# Mutating a nanobody against a Bordetella SnoaL-like protein

The target is a SnoaL-like domain-containing protein from Bordetella, and the sequence used here may be just one domain of it.

Target sequence: MQADTITLCTNQWLRMYRCLDMRDYDGLLATLGEEVVWLRQGQRLQGRAAVRQALAQRSPTMRIHHLLTNVMAQDGDDRRCRLAAYMLVVRHEPGRELAGPAPLAGIESVRSTYADFAWQDGQWRIMGLHSDDISFQA

The site lies mostly on beta strands and takes in neighboring loops, mixing acidic and basic side chains with a few hydrophobic ones. The binder is a 116-residue nanobody, numbered sequentially rather than by an antibody scheme.

Starting design: EVKLVESGGGLVQPGGSLRLSCAASGSLSDFYLIGWYRQTPGKQRDLVADILLSGIIFYGDSVKGRFTISRDNTKNTVYLQMNSLKPEDTAVYYCYGVSLEDKKYWGQGTQVTVSS

Backbone model:
Amino acid sequence: MQADTITLCTNQWLRMYRCLDMRDYDGLLATLGEEVVWLRQGQRLQGRAAVRQALAQRSPTMRIHHLLTNVMAQDGDDRRCRLAAYMLVVRHEPGRELAGPAPLAGIESVRSTYADFAWQDGQWRIMGLHSDDISFQA
Amino acid sequence: EVKLVESGGGLVQPGGSLRLSCAASGSLSDFYLIGWYRQTPGKQRDLVADILLSGIIFYGDSVKGRFTISRDNTKNTVYLQMNSLKPEDTAVYYCYGVSLEDKKYWGQGTQVTVSS
Repeated sequence: MQADTITLCTNQWLRMYRCLDMRDYDGLLATLGEEVVWLRQGQRLQGRAAVRQALAQRSPTMRIHHLLTNVMAQDGDDRRCRLAAYMLVVRHEPGRELAGPAPLAGIESVRSTYADFAWQDGQWRIMGLHSDDISFQA
Repeated sequence: EVKLVESGGGLVQPGGSLRLSCAASGSLSDFYLIGWYRQTPGKQRDLVADILLSGIIFYGDSVKGRFTISRDNTKNTVYLQMNSLKPEDTAVYYCYGVSLEDKKYWGQGTQVTVSS
């Protein structure tokens, strides 16, 4: 698997989570294949419509950052790529819009997380997302 | 052209077993996911089980512990072993796949009837 494949897939993965954190769901869906499978919070979300519907339930006032680190390639070829990472979550839910920084109570959780990519129409799109059980929890 | 062809449906008594097969005309490695849906008249198709390219397997709640999905890459075939069958399992079972190119494929369906 070529180094530029890993770089491009990592950037798409980071873009997806930044869109999630910023509640930019149109931007998030653009990183996904049409028939993506996201195993999220004990649910199977299949396809962009299911993802959009699930994300619409997210708090509009939550301040959250998903930090991907220790990204490594696990498997792939010229048509597919699988990456693994640790995902750290920092979260605060004030119930209202904050004018400044949110309080930082530390890292809420750490878990191993995985993304599957496929080469589609000149870009790497996310076809699968899943995580292991939480390894550390505040 | 990619085709998915089901076989193995039929009539079985409650508590019995059946094994469904889904033969792909191409390589199973061209599919990001492949598995089984079922449909009773007047209802939407429900996921029974599938297996992702990563090897992750998913089962619908009503079949967990009774059905087992497996794949044989040398035969380009996916199997659904259905044990402890109930009348509620009566349906048309469809093989379903999504390719790495994000294209959907459906088989023709095979009838499973669980009746005394």

None of these binders has been made or tested; every structure and binding effect is a prediction. Each candidate is built on the best design so far and compared with it.

## Leucine 52 to proline

Mutating leucine 52 to proline is predicted to hurt binding. In the starting design, this CDR2 leucine rests against the target's Val37. Proline makes no lasting contact, and the binder's Tyr32 loses touch with Val37 as well. Proline has a shorter reach and constrains the backbone, either of which could loosen this hydrophobic contact. Leu52 stays.

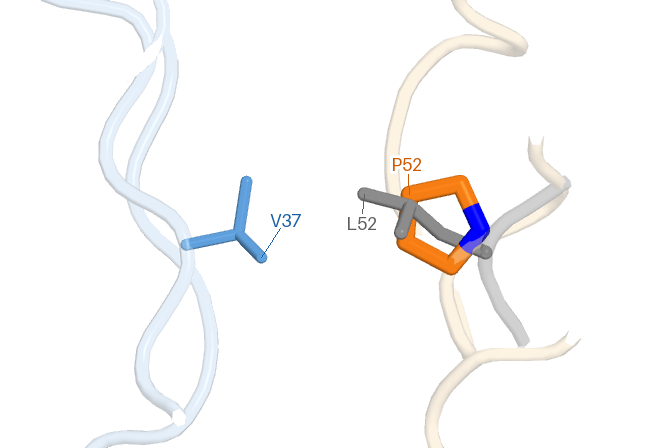
Leucine 52 to proline near the target's Val37, with the old side chain in gray, the new one in orange and target residues in blue. Throughout, dashed lines are the polar contacts of just the one model drawn; some don't hold up in repeat predictions, and the text doesn't count them.

## Phenylalanine 58 to arginine

If phenylalanine 58 is changed to arginine, the target is expected to find the nanobody a looser partner. The CDR2 phenylalanine lies against the target's Leu39 and Arg44. Arginine keeps only the Arg44 contact and puts two positive charges close together, so repulsion is a likely cost. The binder's Leu47 also loses its contact with target Arg44, and its Asp102 loses one with target Gln120. Phe58 is retained.

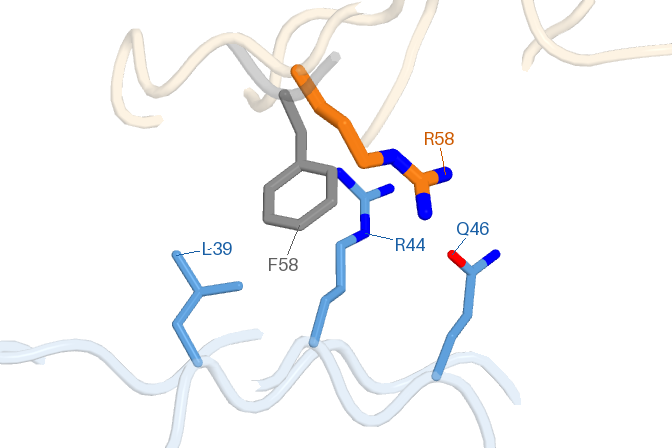
Phenylalanine 58 to arginine, with the target's Leu39, Arg44 and Gln46.

## Leucine 100 to glutamate

For the leucine 100 to glutamate variant, the predicted strength of binding shrinks sharply. Leu100, in CDR3, touches the target's Ala118 and hydrogen-bonds through its backbone to target Gln120. The variant cannot be placed reliably on the target, so there are no new contacts to read. A charged group is plausibly a poor substitute beside an alanine methyl, and the leucine is kept.

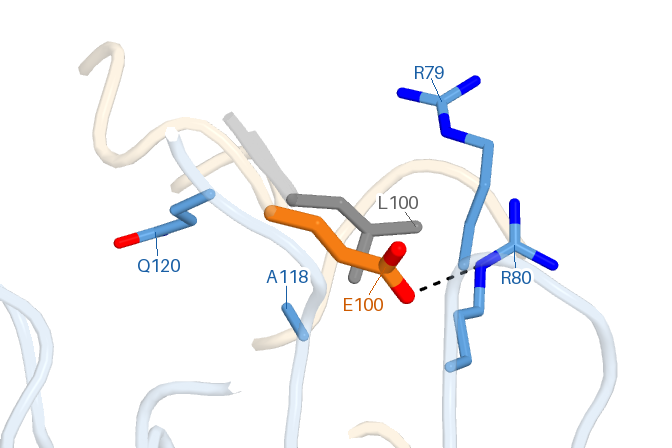
Leucine 100 to glutamate, with the target's Arg79, Arg80, Ala118 and Gln120.

## Tyrosine 32 to glycine and leucine 100 to alanine

With tyrosine 32 changed to glycine and leucine 100 to alanine, computed affinity falls far below that of the best design so far. Tyr32, in CDR1, spans the target's Val37, Asp116, Met127 and Gly128 and hydrogen-bonds to the Met127 backbone. Glycine removes this side chain, while alanine shortens the one facing target Ala118. No dependable binding pose emerges. Lost surface contact is a reasonable explanation, but the two mutations cannot be separated, and neither is kept.

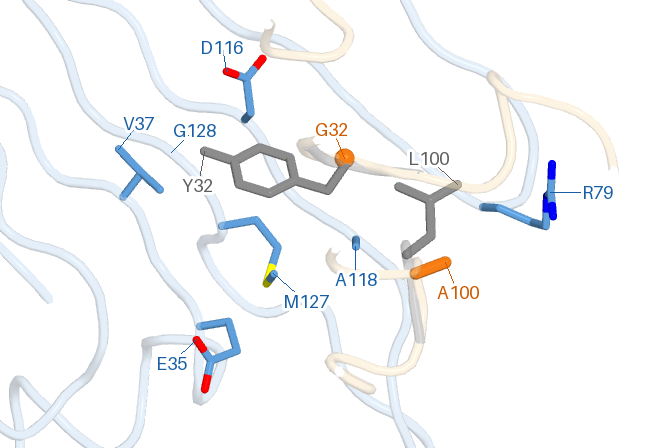
Tyrosine 32 to glycine and leucine 100 to alanine, overlaid on the earlier design's pose, with target residues including Val37, Asp116, Ala118 and Met127.

## Tyrosine 32 to phenylalanine

Benchmarked against the best design so far, the tyrosine 32 to phenylalanine variant ranks higher for predicted binding. The ring still meets the target's Val37, Asp116, Met127 and Gly128, though the hydrogen bond to the Met127 backbone is gone. In this setting the hydroxyl may not repay the cost of shedding its water, but the contacts alone do not explain the gain. Phe32 is carried forward.

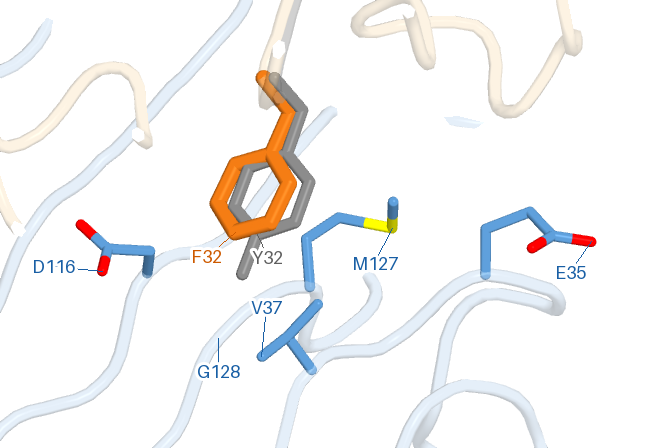
Tyrosine 32 to phenylalanine, with the target's Glu35, Val37, Asp116, Met127 and Gly128.

## Serine 29 to aspartate and aspartate 102 to tyrosine

Together, serine 29 to aspartate and aspartate 102 to tyrosine hurt predicted binding severely. Ser29, in CDR1, only grazes the target's Arg79. Asp102, in CDR3, nestles among the target's Gly33, Glu34, Glu35, Gln120 and Met127, hydrogen-bonding to the backbone of both glutamates. The model finds no reliable pose for this candidate. A bulky ring may not fit where the aspartate sits, although the mutation at 29 could contribute too. Both are dropped.

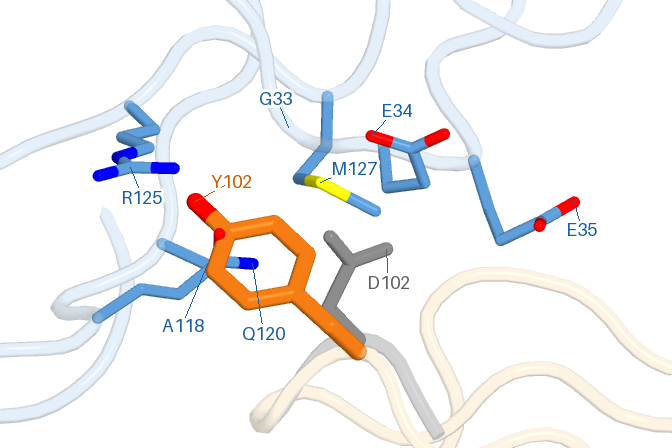
Aspartate 102 to tyrosine, overlaid on the earlier design's pose, with target residues including Gly33, Glu34, Glu35, Gln120 and Met127.

## Aspartate 30 to glutamine and leucine 100 to serine

If aspartate 30 becomes glutamine and leucine 100 becomes serine, the nanobody is predicted to hold the target more loosely. Asp30, in CDR1, forms a salt bridge with the target's Arg79, whereas glutamine finds no steady partner. Serine keeps the backbone hydrogen bond to target Gln120 but loses the contact that Leu100 makes with Arg79 in this design. The binder's Phe32 shifts from target Gly128 toward Arg80 and Ala118, and its Leu53 leaves Arg80. Either mutation could account for the decline, and neither is adopted.

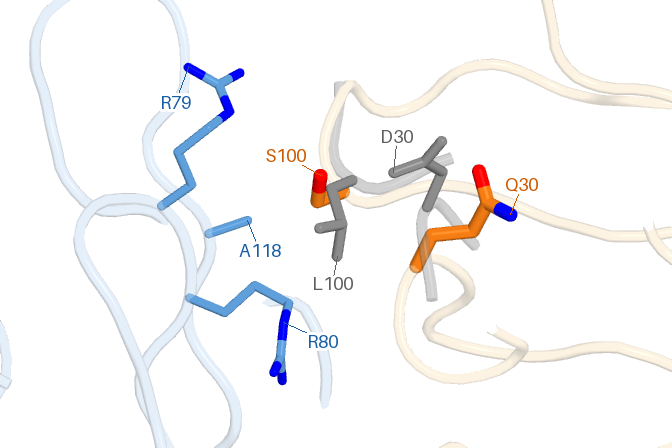
Aspartate 30 to glutamine and leucine 100 to serine, with the target's Arg79, Arg80 and Ala118.

## Leucine 33 to glycine and lysine 104 to glutamate

For the variant with leucine 33 changed to glycine and lysine 104 to glutamate, modelled binding weakens greatly. Leu33, in CDR1, just brushes the target's Val37, Arg44 and Gln46. Lys104, in CDR3, forms a salt bridge with target Glu35. The variant has no trustworthy pose. Reversing the charge would turn attraction into repulsion, and glycine could make CDR1 too flexible, so both mutations are suspects and both are discarded.

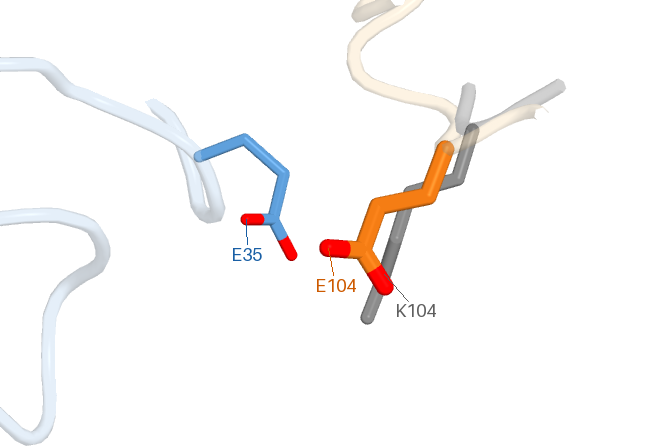
Lysine 104 to glutamate, with the target's Glu35.

## Serine 54 to tyrosine and isoleucine 56 to glutamate

In silico, changing serine 54 to tyrosine and isoleucine 56 to glutamate improves affinity over the best design so far. Both positions are in CDR2. Where serine hardly reaches the target's Arg82 and Asp116, tyrosine lies against both and extends to hydrogen-bond with target Asp75. Glutamate keeps isoleucine's contact with target His130 and adds a salt bridge to Arg82, despite coming near the like-charged Asp116.

Elsewhere, the binder's Ser29 gains a backbone hydrogen bond to target Arg80, and its Asp102 fits less closely against target Glu35. Fuller coverage of the charged patch around Arg82 probably explains the gain, though neither mutation can be credited alone. Both are carried forward.

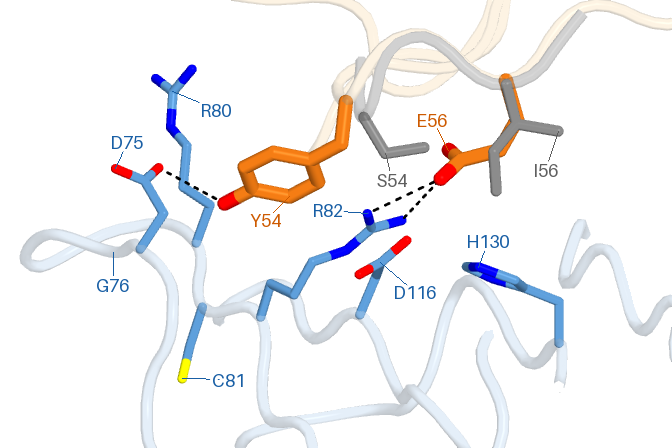
Serine 54 to tyrosine and isoleucine 56 to glutamate, with target residues including Asp75, Arg82, Asp116 and His130.

## Leucine 33 to tyrosine and tyrosine 54 to glutamine

Against the best design so far, the candidate with leucine 33 changed to tyrosine and tyrosine 54 to glutamine ranks much lower for predicted binding. Unlike the marginal leucine, Tyr33 presses against the target's Val37 and Gln46 and hydrogen-bonds to Gln46 and the Glu35 backbone. Gln54 gives up target Asp75, stays against Arg82, touches His130 and hydrogen-bonds to Asp116. Among other shifts, the binder's Leu100 leaves target Ala118.

The lost contacts may matter, but they do not clearly explain so large a drop. New hydrogen bonds are no guarantee of a better design. Neither mutation is kept.

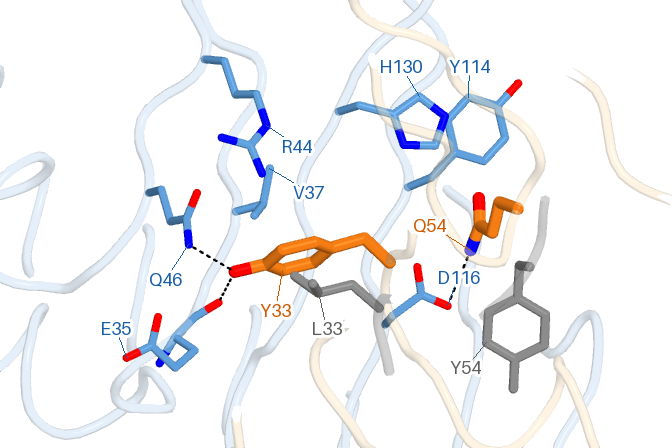
Leucine 33 to tyrosine and tyrosine 54 to glutamine, with target residues including Glu35, Val37, Gln46, Asp116 and His130.

## Phenylalanine 32 to tyrosine

Changing phenylalanine 32 back to tyrosine is predicted to help binding. In the current design, phenylalanine touches only the target's Asp116 and Met127. Tyrosine adds Gly128 and hydrogen-bonds to Asp116, while the binder's Ser29 loses its backbone bond to target Arg80.

Recall that the original tyrosine bonded to the target's Met127 backbone instead. The CDR2 mutations may have repositioned the ring so that its hydroxyl finds a better partner. The same substitution can thus have opposite effects in different backgrounds. Tyr32 is carried forward.

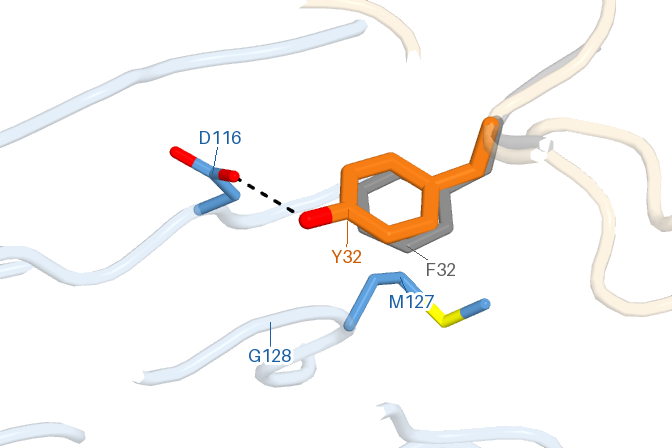
Phenylalanine 32 to tyrosine, with the target's Asp116, Met127 and Gly128.

## Tyrosine 32 to histidine

If tyrosine 32 is replaced by histidine, the target is expected to gain a weaker partner. Histidine touches the target's Val37 and Met127 and hydrogen-bonds to the backbone of Glu35 and Met127, but it leaves Asp116 and Gly128. The binder's Asp102 also loses contact with target Gln120 and Met127. A few contacts appear elsewhere, yet they apparently do not make up for a smaller, more polar ring. Tyr32 stays.

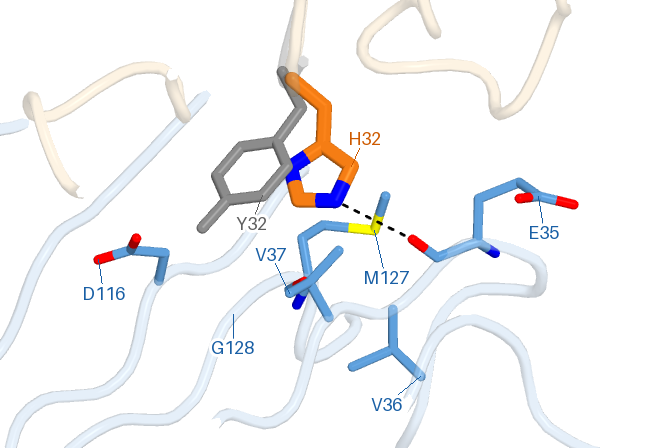
Tyrosine 32 to histidine, with target residues including Glu35, Val37, Asp116, Met127 and Gly128.

## Aspartate 102 to threonine

For the aspartate 102 to threonine variant, computed binding strength decreases. Threonine retains only the contact with the target's Met127, giving up Gly33, Glu34 and Gln120 along with both hydrogen bonds to the loop backbone. Although an aspartate looks ill suited to a loop carrying two glutamates, its partners are backbone atoms, which a carboxylate can probably engage better than a lone hydroxyl can. Asp102 is retained.

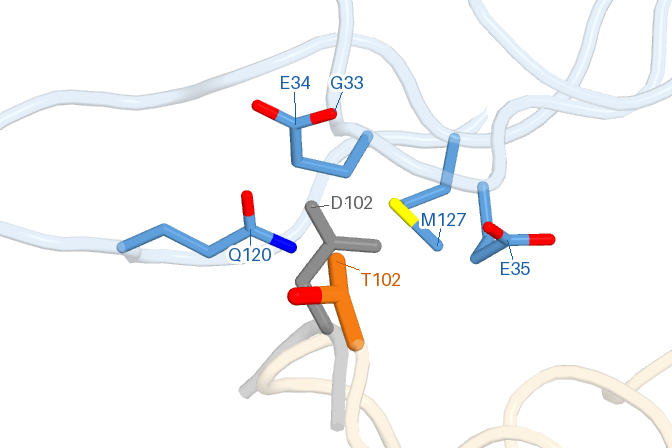
Aspartate 102 to threonine, with the target's Gly33, Glu34, Glu35, Gln120 and Met127.

## Aspartate 102 to glutamate and lysine 104 to threonine

With aspartate 102 changed to glutamate and lysine 104 to threonine, predicted affinity declines relative to the best design so far. Glutamate reproduces the aspartate's contacts, including the hydrogen bonds to the backbone of the target's Glu34 and Glu35. Threonine loses the lysine's salt bridge to Glu35 and has no steady contact of its own. This points toward position 104, though a cost from the longer acid at 102 cannot be excluded. Both mutations are dropped.

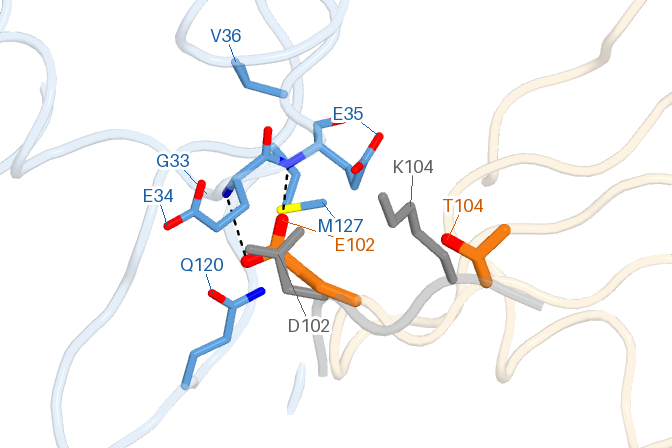
Aspartate 102 to glutamate and lysine 104 to threonine, with target residues including Gly33, Glu34, Glu35, Gln120 and Met127.

## Tyrosine 32 to glutamine

Compared with the best design so far, the tyrosine 32 to glutamine variant ranks far lower for predicted binding. Glutamine touches only the target's Met127, losing Gly128 and the hydrogen bond to Asp116. New hydrogen bonds elsewhere, such as one from the binder's Tyr96 to target Gln46, do not compensate. Taken with the other mutations here, this suggests that the position needs a broad aromatic ring. Tyr32 remains.

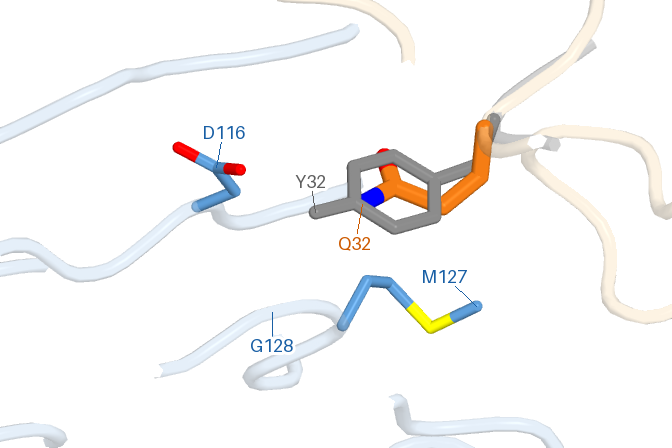
Tyrosine 32 to glutamine, with the target's Asp116, Met127 and Gly128.

## Leucine 100 to aspartate

Mutating leucine 100 to aspartate is predicted to hurt binding badly. Like the leucine, aspartate touches the target's Arg80 and Ala118 and keeps the backbone hydrogen bond to Gln120. It even adds a salt bridge to Arg80, while the binder's Tyr54 loses its hydrogen bond to target Asp75. These contacts do not account for the size of the loss. As with glutamate earlier, stripping water from a charge beside Ala118 may cost more than any ion pair returns. Leu100 is kept.

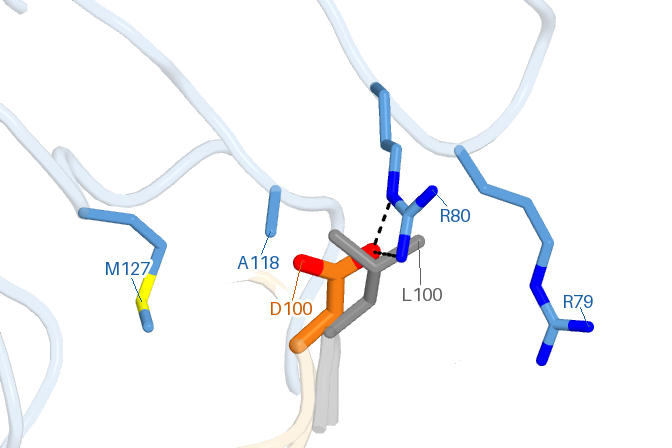
Leucine 100 to aspartate, with the target's Arg79, Arg80, Ala118 and Met127.

## The final design and what the target favors

The best design overall is the one obtained by returning position 32 to tyrosine. It differs from the start only by serine 54 to tyrosine and isoleucine 56 to glutamate, yet it is predicted to bind far better, with a confidently modelled interface.

Final design: EVKLVESGGGLVQPGGSLRLSCAASGSLSDFYLIGWYRQTPGKQRDLVADILLYGEIFYGDSVKGRFTISRDNTKNTVYLQMNSLKPEDTAVYYCYGVSLEDKKYWGQGTQVTVSS

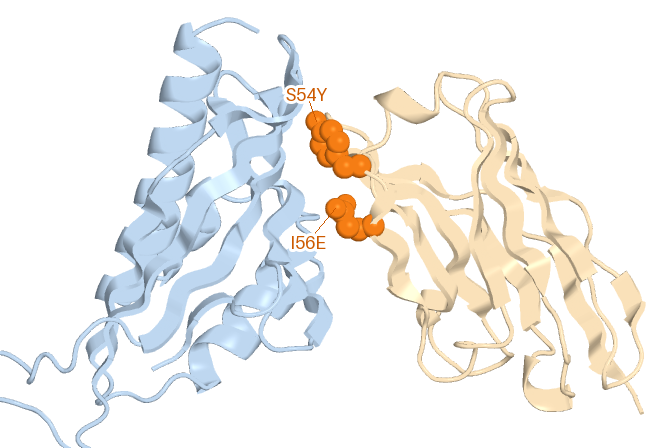
The final complex, with the target in pale blue, the binder in pale orange and the side chains that differ from the start as orange spheres.

In CDR1, the predictions favor a large aromatic residue at 32, lying over the target's Met127 and Gly128, with tyrosine preferred when it can bond to Asp116. In CDR2, they favor Tyr54 and Glu56 as a pair facing the target's Asp75, Arg82 and His130, along with leucine at 52 against target Val37 and phenylalanine at 58 against target Arg44. The binder's Asp50 and Glu101 form salt bridges with target Arg44 and Arg79, respectively, though neither was varied.

In CDR3, the predictions favor hydrophobic leucine at 100 beside the target's Ala118, a carboxylate at 102 for the backbone of target Glu34 and Glu35, and probably a positive charge at 104 for the Glu35 side chain. They argue against smaller polar residues at 32, proline at 52, a positive charge at 58 and an acid at 100, even one that forms a salt bridge.